A tryptophan in a loop, one of three tryptophans at the site, distinguishes this face of the signal recognition particle 19 kDa protein from Ignicoccus. The binder is a nanobody of 119 residues. Every structure and effect described here is a computational prediction, judged at the interface, and none has been measured.

Target: MTLKKYKGKYVILWPQYFDSSLSRKEGRRVPRELAVARPSQKELLEVAAALGLEAKPLEGKYPREWWNKEGPVLVEKRGSKREVITLLAKELRRRRYGK

Starting nanobody: QVKLQESGGGLVQPGESLTLSCAVSVRIDDDTILGWYRQAPGKQREMVASIRDDGVAKYLDSVKGRFTVSRDNTKNTVKLQMNSLKPEDTAIYYCNAHFLEGVRLVEYWGQGTQVTVSS

This is the structural model for those sequences.
């Protein structure tokens, strides 16, 4: 059996989800203690790769109102979207702050 | 395939309110971005309000405090509450959605509903 169900199912992760400089109303989705200042698309891609998750920059048409200069990433959904967000947040902090 | 159907437009006097509703023919999920755009005669289409699955919303500056966008994923709907309407709000209002399809984000539009505020 192939693992096509994981390769065919992804979630969109926006850098704002992880940004300690933003409030939850502004788009942060993790507690500030799990966030980092101004995370980048490149960092999210590297973090996903370190966790063994397929990831790529998002393609297609996107609402410009939500996209900053560094767009969102598409990440393999392993578990719920919330679990993927938490997993990436922890690894992102480890890479940024050594924790 | 994906169909967006607006309702709730009409003719009103300044200061009155309208509620626009948009029915979405497919399931709205954690990656769906929904919004409302408008186009007045002779002008370019502009974003009025956009809302993510977590309820975070963005608004055109001229409508902040007067308009409220909301979504109900269980009913596959997005709504725009428009209060304190002004003649400058006169436009065709379009429902807009972005869906993740495979590995691409795909944009869909409704046919539009006319909102006219008398001057």

Numbering runs sequentially along each chain and follows no antibody scheme. Every swap is made in the binder, on the running best, which at first is the starting design.

## Step 1: L105F and E107Q

In CDR3, L105 lies against target L58, K61 and Y62, while E107 only grazes K61. Swapping them for phenylalanine and glutamine is predicted to be harmless, and the running best stands. F105 keeps the backbone hydrogen bonds to target E59 and K61 and also reaches I12, so there seems to be room for a ring but little reward.

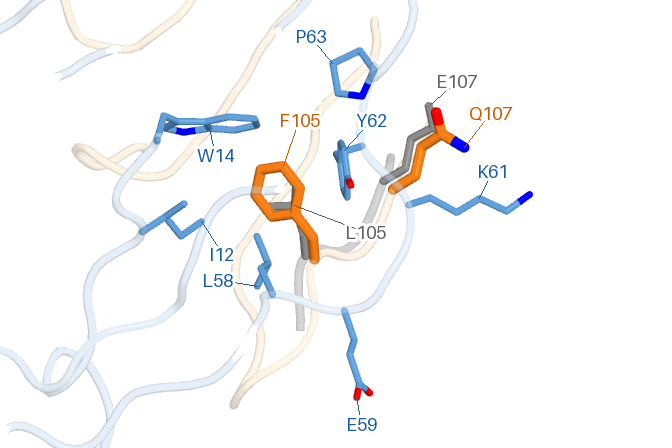
L105F and E107Q near target I12, L58, K61 and Y62, with old side chains gray, new ones orange and target residues blue. Each close-up shows one of several predicted models, with close polar atoms joined by dashes; the text counts only contacts that most of the models share.

## Step 2: I33A and V103Y

I33 in CDR1 rests on target W14 and P63, and V103 in CDR3 on target Y10 and L74. With alanine and tyrosine in their places, the modelled interface deteriorates. Y103 hydrogen-bonds to target Y10, but A33 leaves W14, and binder S50 and V56 lose target W66. Lost tryptophan packing may outweigh the new bond.

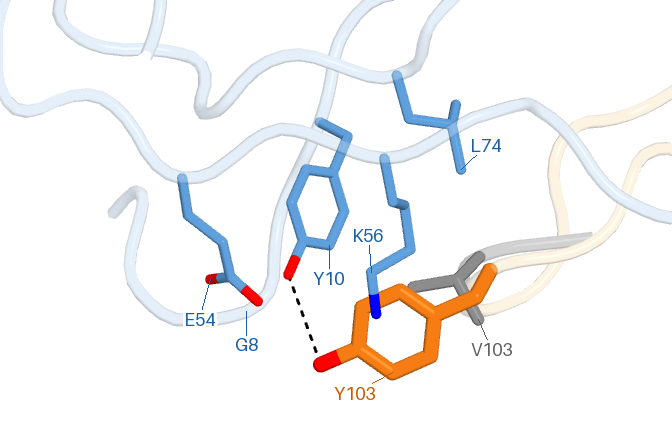
V103Y beside target Y10, K56 and L74.

## Step 3: R104K

R104 in CDR3 skims target E59 and G60. Lysine leaves predicted affinity about level and is not kept. It preserves the positive charge and still only brushes E59, which probably explains the indifference.

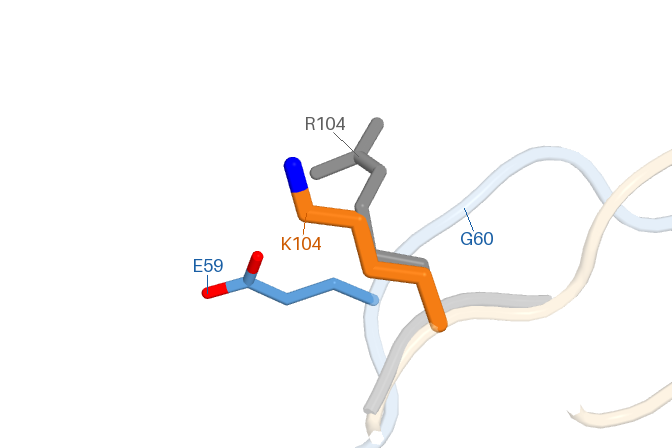
R104K near target E59 and G60.

## Step 4: D31V and L105D

D31 in CDR1 packs against target V11 and I12, hydrogen-bonds to the I12 backbone and forms a salt bridge with K81. It becomes valine, while L105, on target L58, K61 and Y62, becomes aspartate. The prediction hardly moves, and neither swap is kept. V31 has no stable contact, but D105 adds a bond to the target Y62 backbone, and a shifted pose brings binder I33 onto target Y62 and W67. Gains may be masking losses.

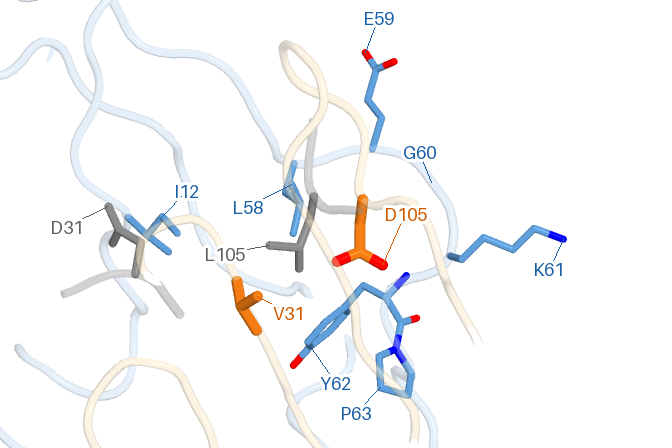
L105D and D31V with target I12, L58, G60 and Y62.

## Step 5: K58R and E107Y

Binder K58 in CDR2 lies on target E65 and W66 and bonds to the E65 backbone; E107 is at the fringe of target K61. Arginine and tyrosine here make a poorer predicted binder. R58 repeats the lysine's contacts. Y107 bonds to the backbone of target K61 and Y62, while binder L105 loses its backbone bond to K61, so the tyrosine may be competing with an existing pairing.

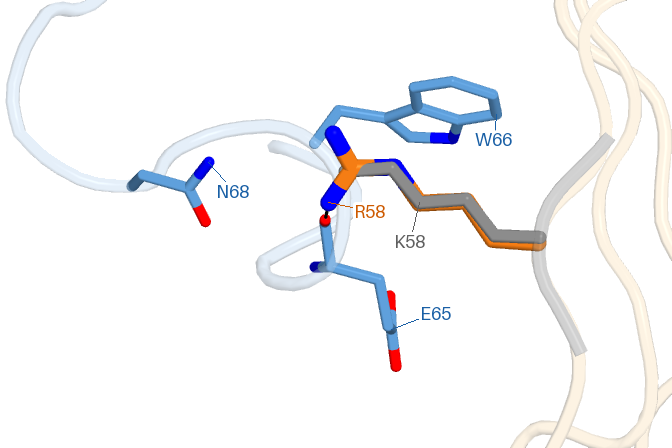
K58R beside target E65 and W66.

## Step 6: I33F and R52V

I33 touches target W14 and P63. R52 in CDR2 packs against target Y17 and W66 and bonds to the G27 backbone, close to the like charge of R29. Phenylalanine at 33 with valine at 52 is predicted to be neutral and is set aside. F33 keeps the same partners, and V52 retains only W66. Relief from charge repulsion may offset the lost contacts.

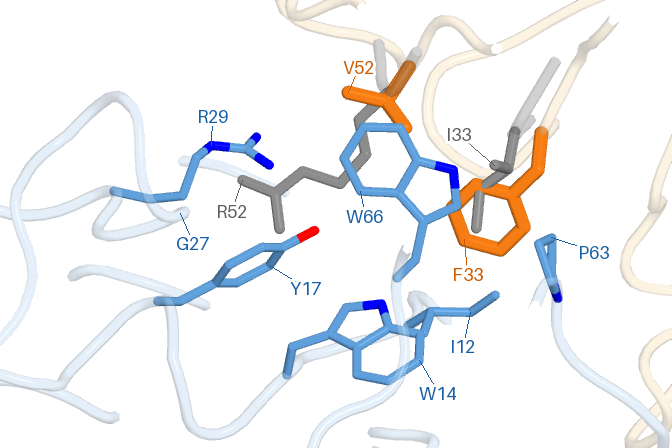
R52V and I33F among target W14, Y17, R29, P63 and W66.

## Step 7: S50G

S50 in CDR2 sits against target W66 and hydrogen-bonds to it. Removing its side chain is predicted to be harmless, though the running best is unchanged. Binder M47 moves onto target W66, and binder I33 and R52 onto W67, apparently compensating for the serine.

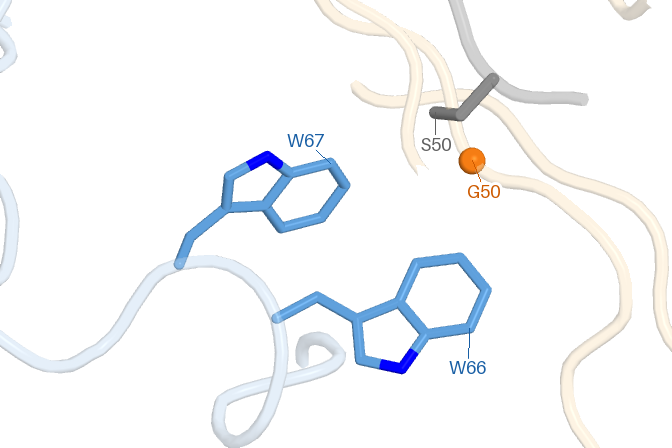
S50G next to target W66 and W67.

## Step 8: D31Y and R52Y

Tyrosines replace D31, the partner of target V11, I12 and K81, and R52, the partner of target Y17, G27 and W66. The result is a predicted loss. The pose shifts, with Y31 reaching target K7, G8 and Y10 and Y52 settling on W14. The new contacts seem not to repay the lost K81 salt bridge and the reduced hold on W66.

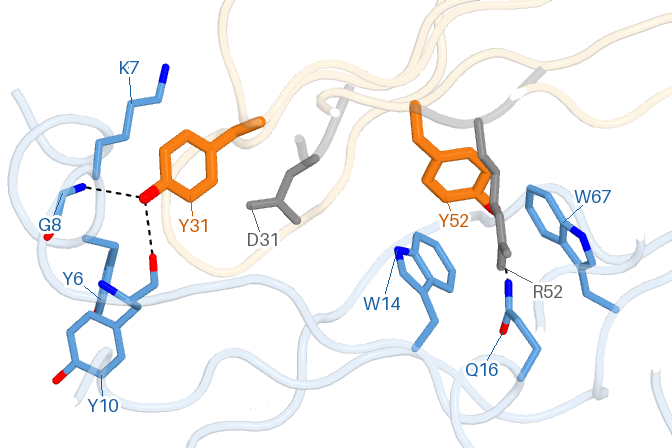
D31Y and R52Y near target K7, G8, Y10 and W14.

## Step 9: H98F and E107Q

H98 in CDR3 lies on target Y62 and P63, and E107 hardly meets K61. Phenylalanine and glutamine give a better predicted binder, which becomes the running best. F98 covers target K61 as well as Y62 and P63, while Q107 has no lasting contact. Binder L105 gains target I12 but loses its backbone bond to K61. A nonpolar ring plausibly suits the tyrosine and proline better than histidine does, although neither swap is tested alone.

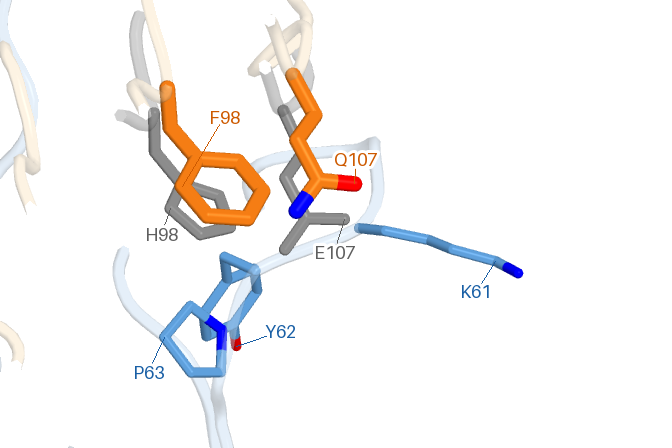
H98F and E107Q by target K61, Y62 and P63.

## Step 10: L100Y

L100 in CDR3 nestles against I12 and L74, both on target strands. Tyrosine brings a large predicted loss. No reliable pose emerges, so its contacts cannot be read; the long ring with its polar tip may not fit this hydrophobic spot.

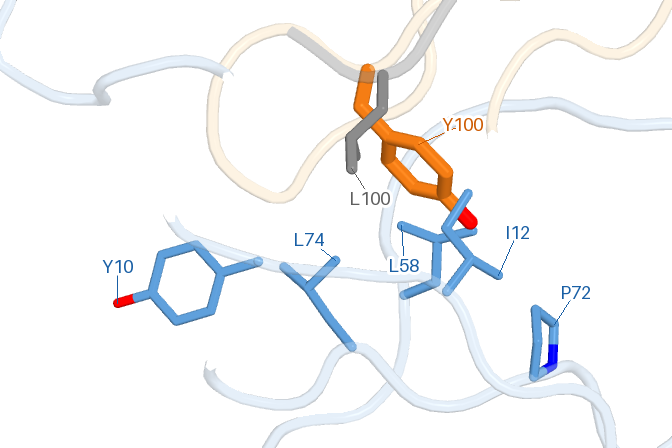
L100Y laid onto the earlier design's pose, near target Y10, I12, L58 and L74.

## Step 11: D31T

D31 still engages target V11, I12 and K81. With threonine, predicted affinity is lower. T31 keeps only the packing against I12, without the backbone hydrogen bond or the salt bridge. This lone swap suggests that the carboxylate is useful in the present pose.

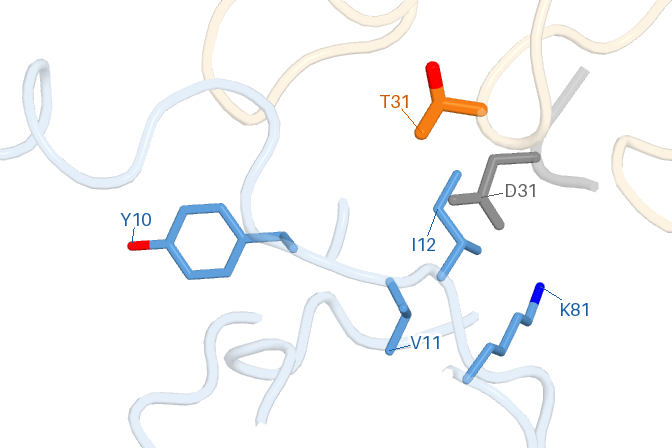
D31T beside target V11, I12 and K81.

## Step 12: F98L and L100F

F98, on target K61, Y62 and P63, becomes leucine, and L100, on target I12 and L74, becomes phenylalanine. The modelled interface deteriorates sharply. In a shifted pose, L98 holds only P63 and F100 trades L74 for L58. The same two side chains in opposite places seem to fit poorly, though either could be responsible.

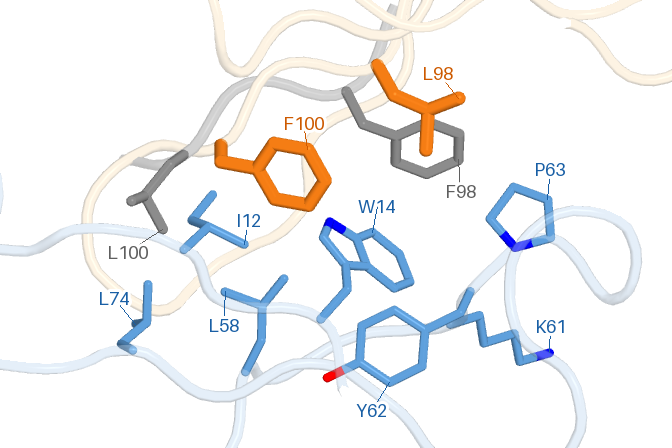
L100F and F98L among target I12, L58, Y62, P63 and L74.

## Step 13: L100I

L100, against target I12 and L74, is swapped for its isomer isoleucine. This is predicted to be very harmful. I100 touches the same residues, but binder F98 loses target K61 and binder L105 loses target I12. Branching nearer the backbone may disturb CDR3, although these modest changes hardly explain so large a drop.

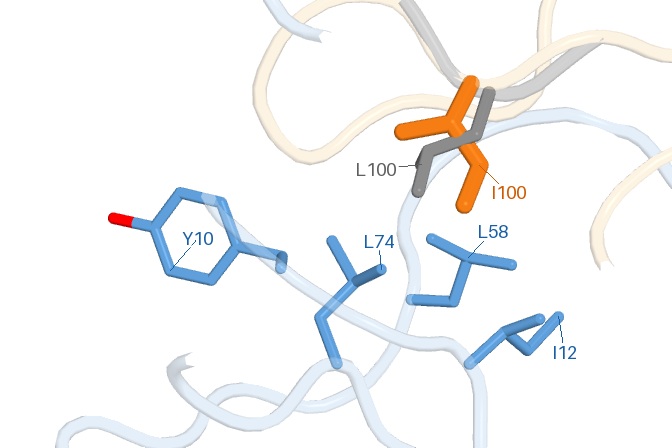
I100 replacing L100 (L100I) against target I12 and L74.

## Step 14: V103T and L105W

V103 now touches target Y10, K56 and L74, and L105 touches target I12, L58 and Y62. Threonine and tryptophan make a poorer predicted binder. T103 keeps only L74, while W105 gives up Y62 and the backbone bond to target E59. Added polarity at 103 or excess bulk at 105 could be the cause.

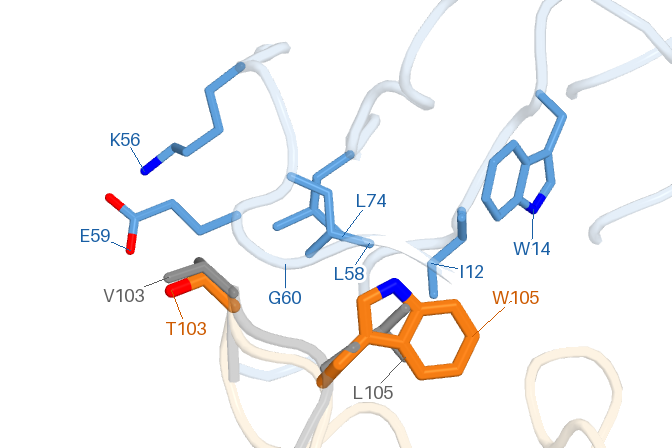
L105W and V103T near target I12, L58, E59 and L74.

## Step 15: G102S

G102 in CDR3 makes glancing contact with target Y10 and L74. Serine has no appreciable predicted effect and is not carried forward. It only skims Y10, suggesting that a small side chain adds little at this edge.

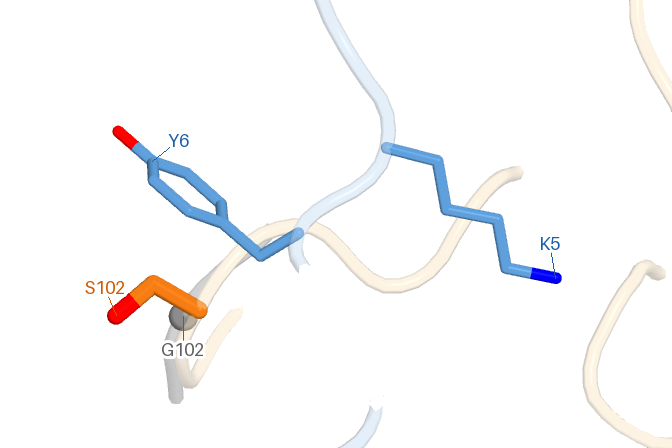
G102S with target K5 and Y6.

## Step 16: D31I and R52I

D31 contacts target V11, I12 and K81, while R52, in the running best, lies against target W14 and W67. Isoleucine at both positions lowers predicted affinity. I52 keeps both tryptophans, but I31 merely packs against I12, even as binder D30 picks up a salt bridge to K81. The loss echoes D31T and may come from position 31.

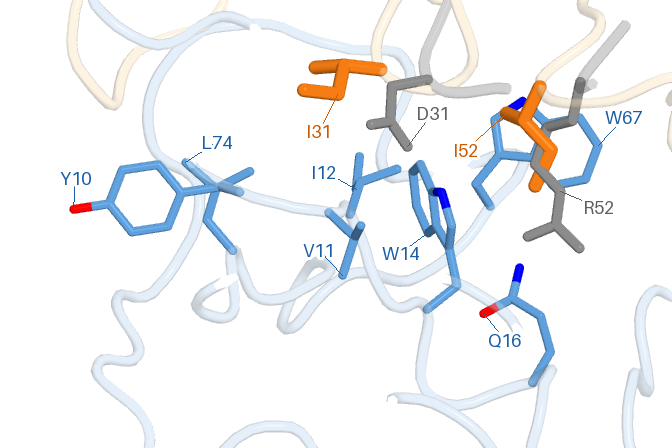
D31I and R52I near target V11, I12, W14 and W67.

## Step 17: R52M

R52, against target W14 and W67, becomes methionine. The predicted gain is large, and this design takes over as the running best. M52 keeps both tryptophans, binder D30 gains a salt bridge to target K81, and binder K58 bonds to the target W66 backbone. Methionine probably offers arginine's flexible reach without a positive charge among the aromatic rings. Valine, tyrosine and isoleucine gave no such gain, but each came with another swap.

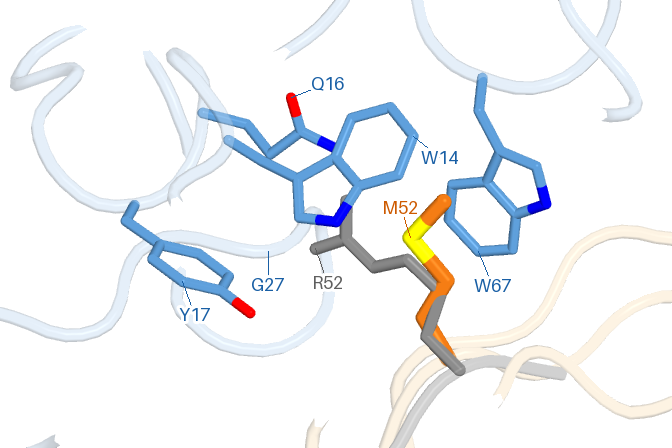
R52M beside target W14 and W67.

## Step 18: L100E and R104T

L100 rests on target I12 and L74, and R104 now lies along target E59 and G60, forming a salt bridge with E59. Glutamate and threonine yield a far poorer predicted binder. The pose shifts, E100 loses L74, T104 cannot keep the salt bridge, and binder D30 loses its own to target R29 and K81. A charge on the hydrophobic patch is a likely cost, though the swap at 104 may contribute.

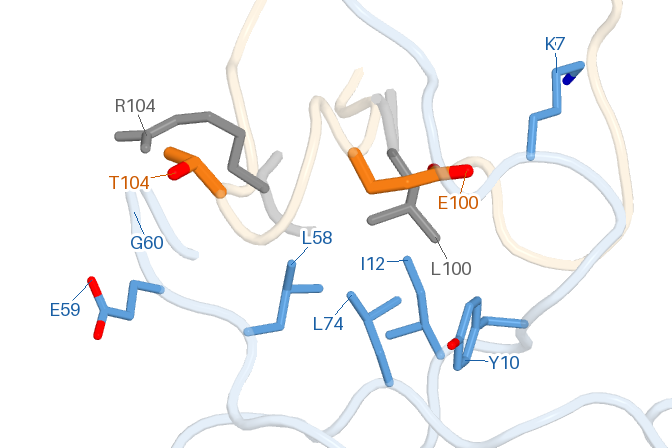
L100E and R104T near target I12, E59, G60 and L74.

## The design and its site

The best design overall carries R52M, H98F and E107Q. It is a far better predicted binder than the starting nanobody, and its interface is modelled with confidence.

Final nanobody: QVKLQESGGGLVQPGESLTLSCAVSVRIDDDTILGWYRQAPGKQREMVASIMDDGVAKYLDSVKGRFTVSRDNTKNTVKLQMNSLKPEDTAIYYCNAFFLEGVRLVQYWGQGTQVTVSS

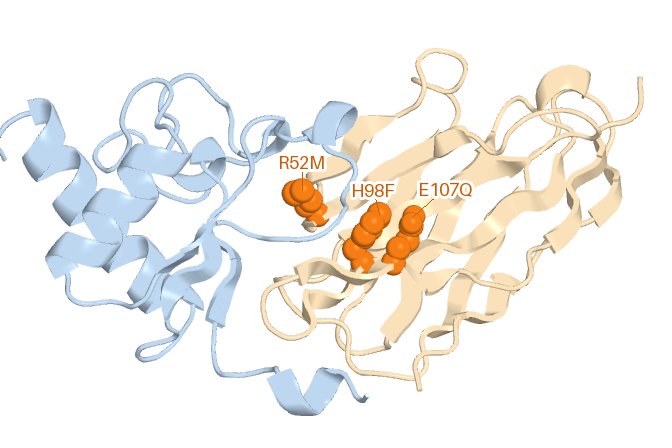
The final complex, with the target pale blue, the binder pale orange and side chains that differ from the start as orange spheres.

The predictions favor fitted hydrophobic packing bordered by charge pairs. Binder position 52 does best with flexible, uncharged methionine against target W14 and W67. Position 98 appears to suit phenylalanine over target K61, Y62 and P63. Position 100 is the least forgiving: every design that replaces its leucine against target I12 and L74 falls far behind, even with isoleucine.

Around these, the predictions favor aspartate at binder 31, facing target K81 and the I12 backbone, along with nonpolar residues at 33 and 103 and a side chain at 105 that preserves the backbone pairing with target E59. Small changes at binder 50, 102 and 104 are tolerated. They argue against bulk, charge or altered branching at 100, and against adding hydrogen bonds at the expense of packing already in place.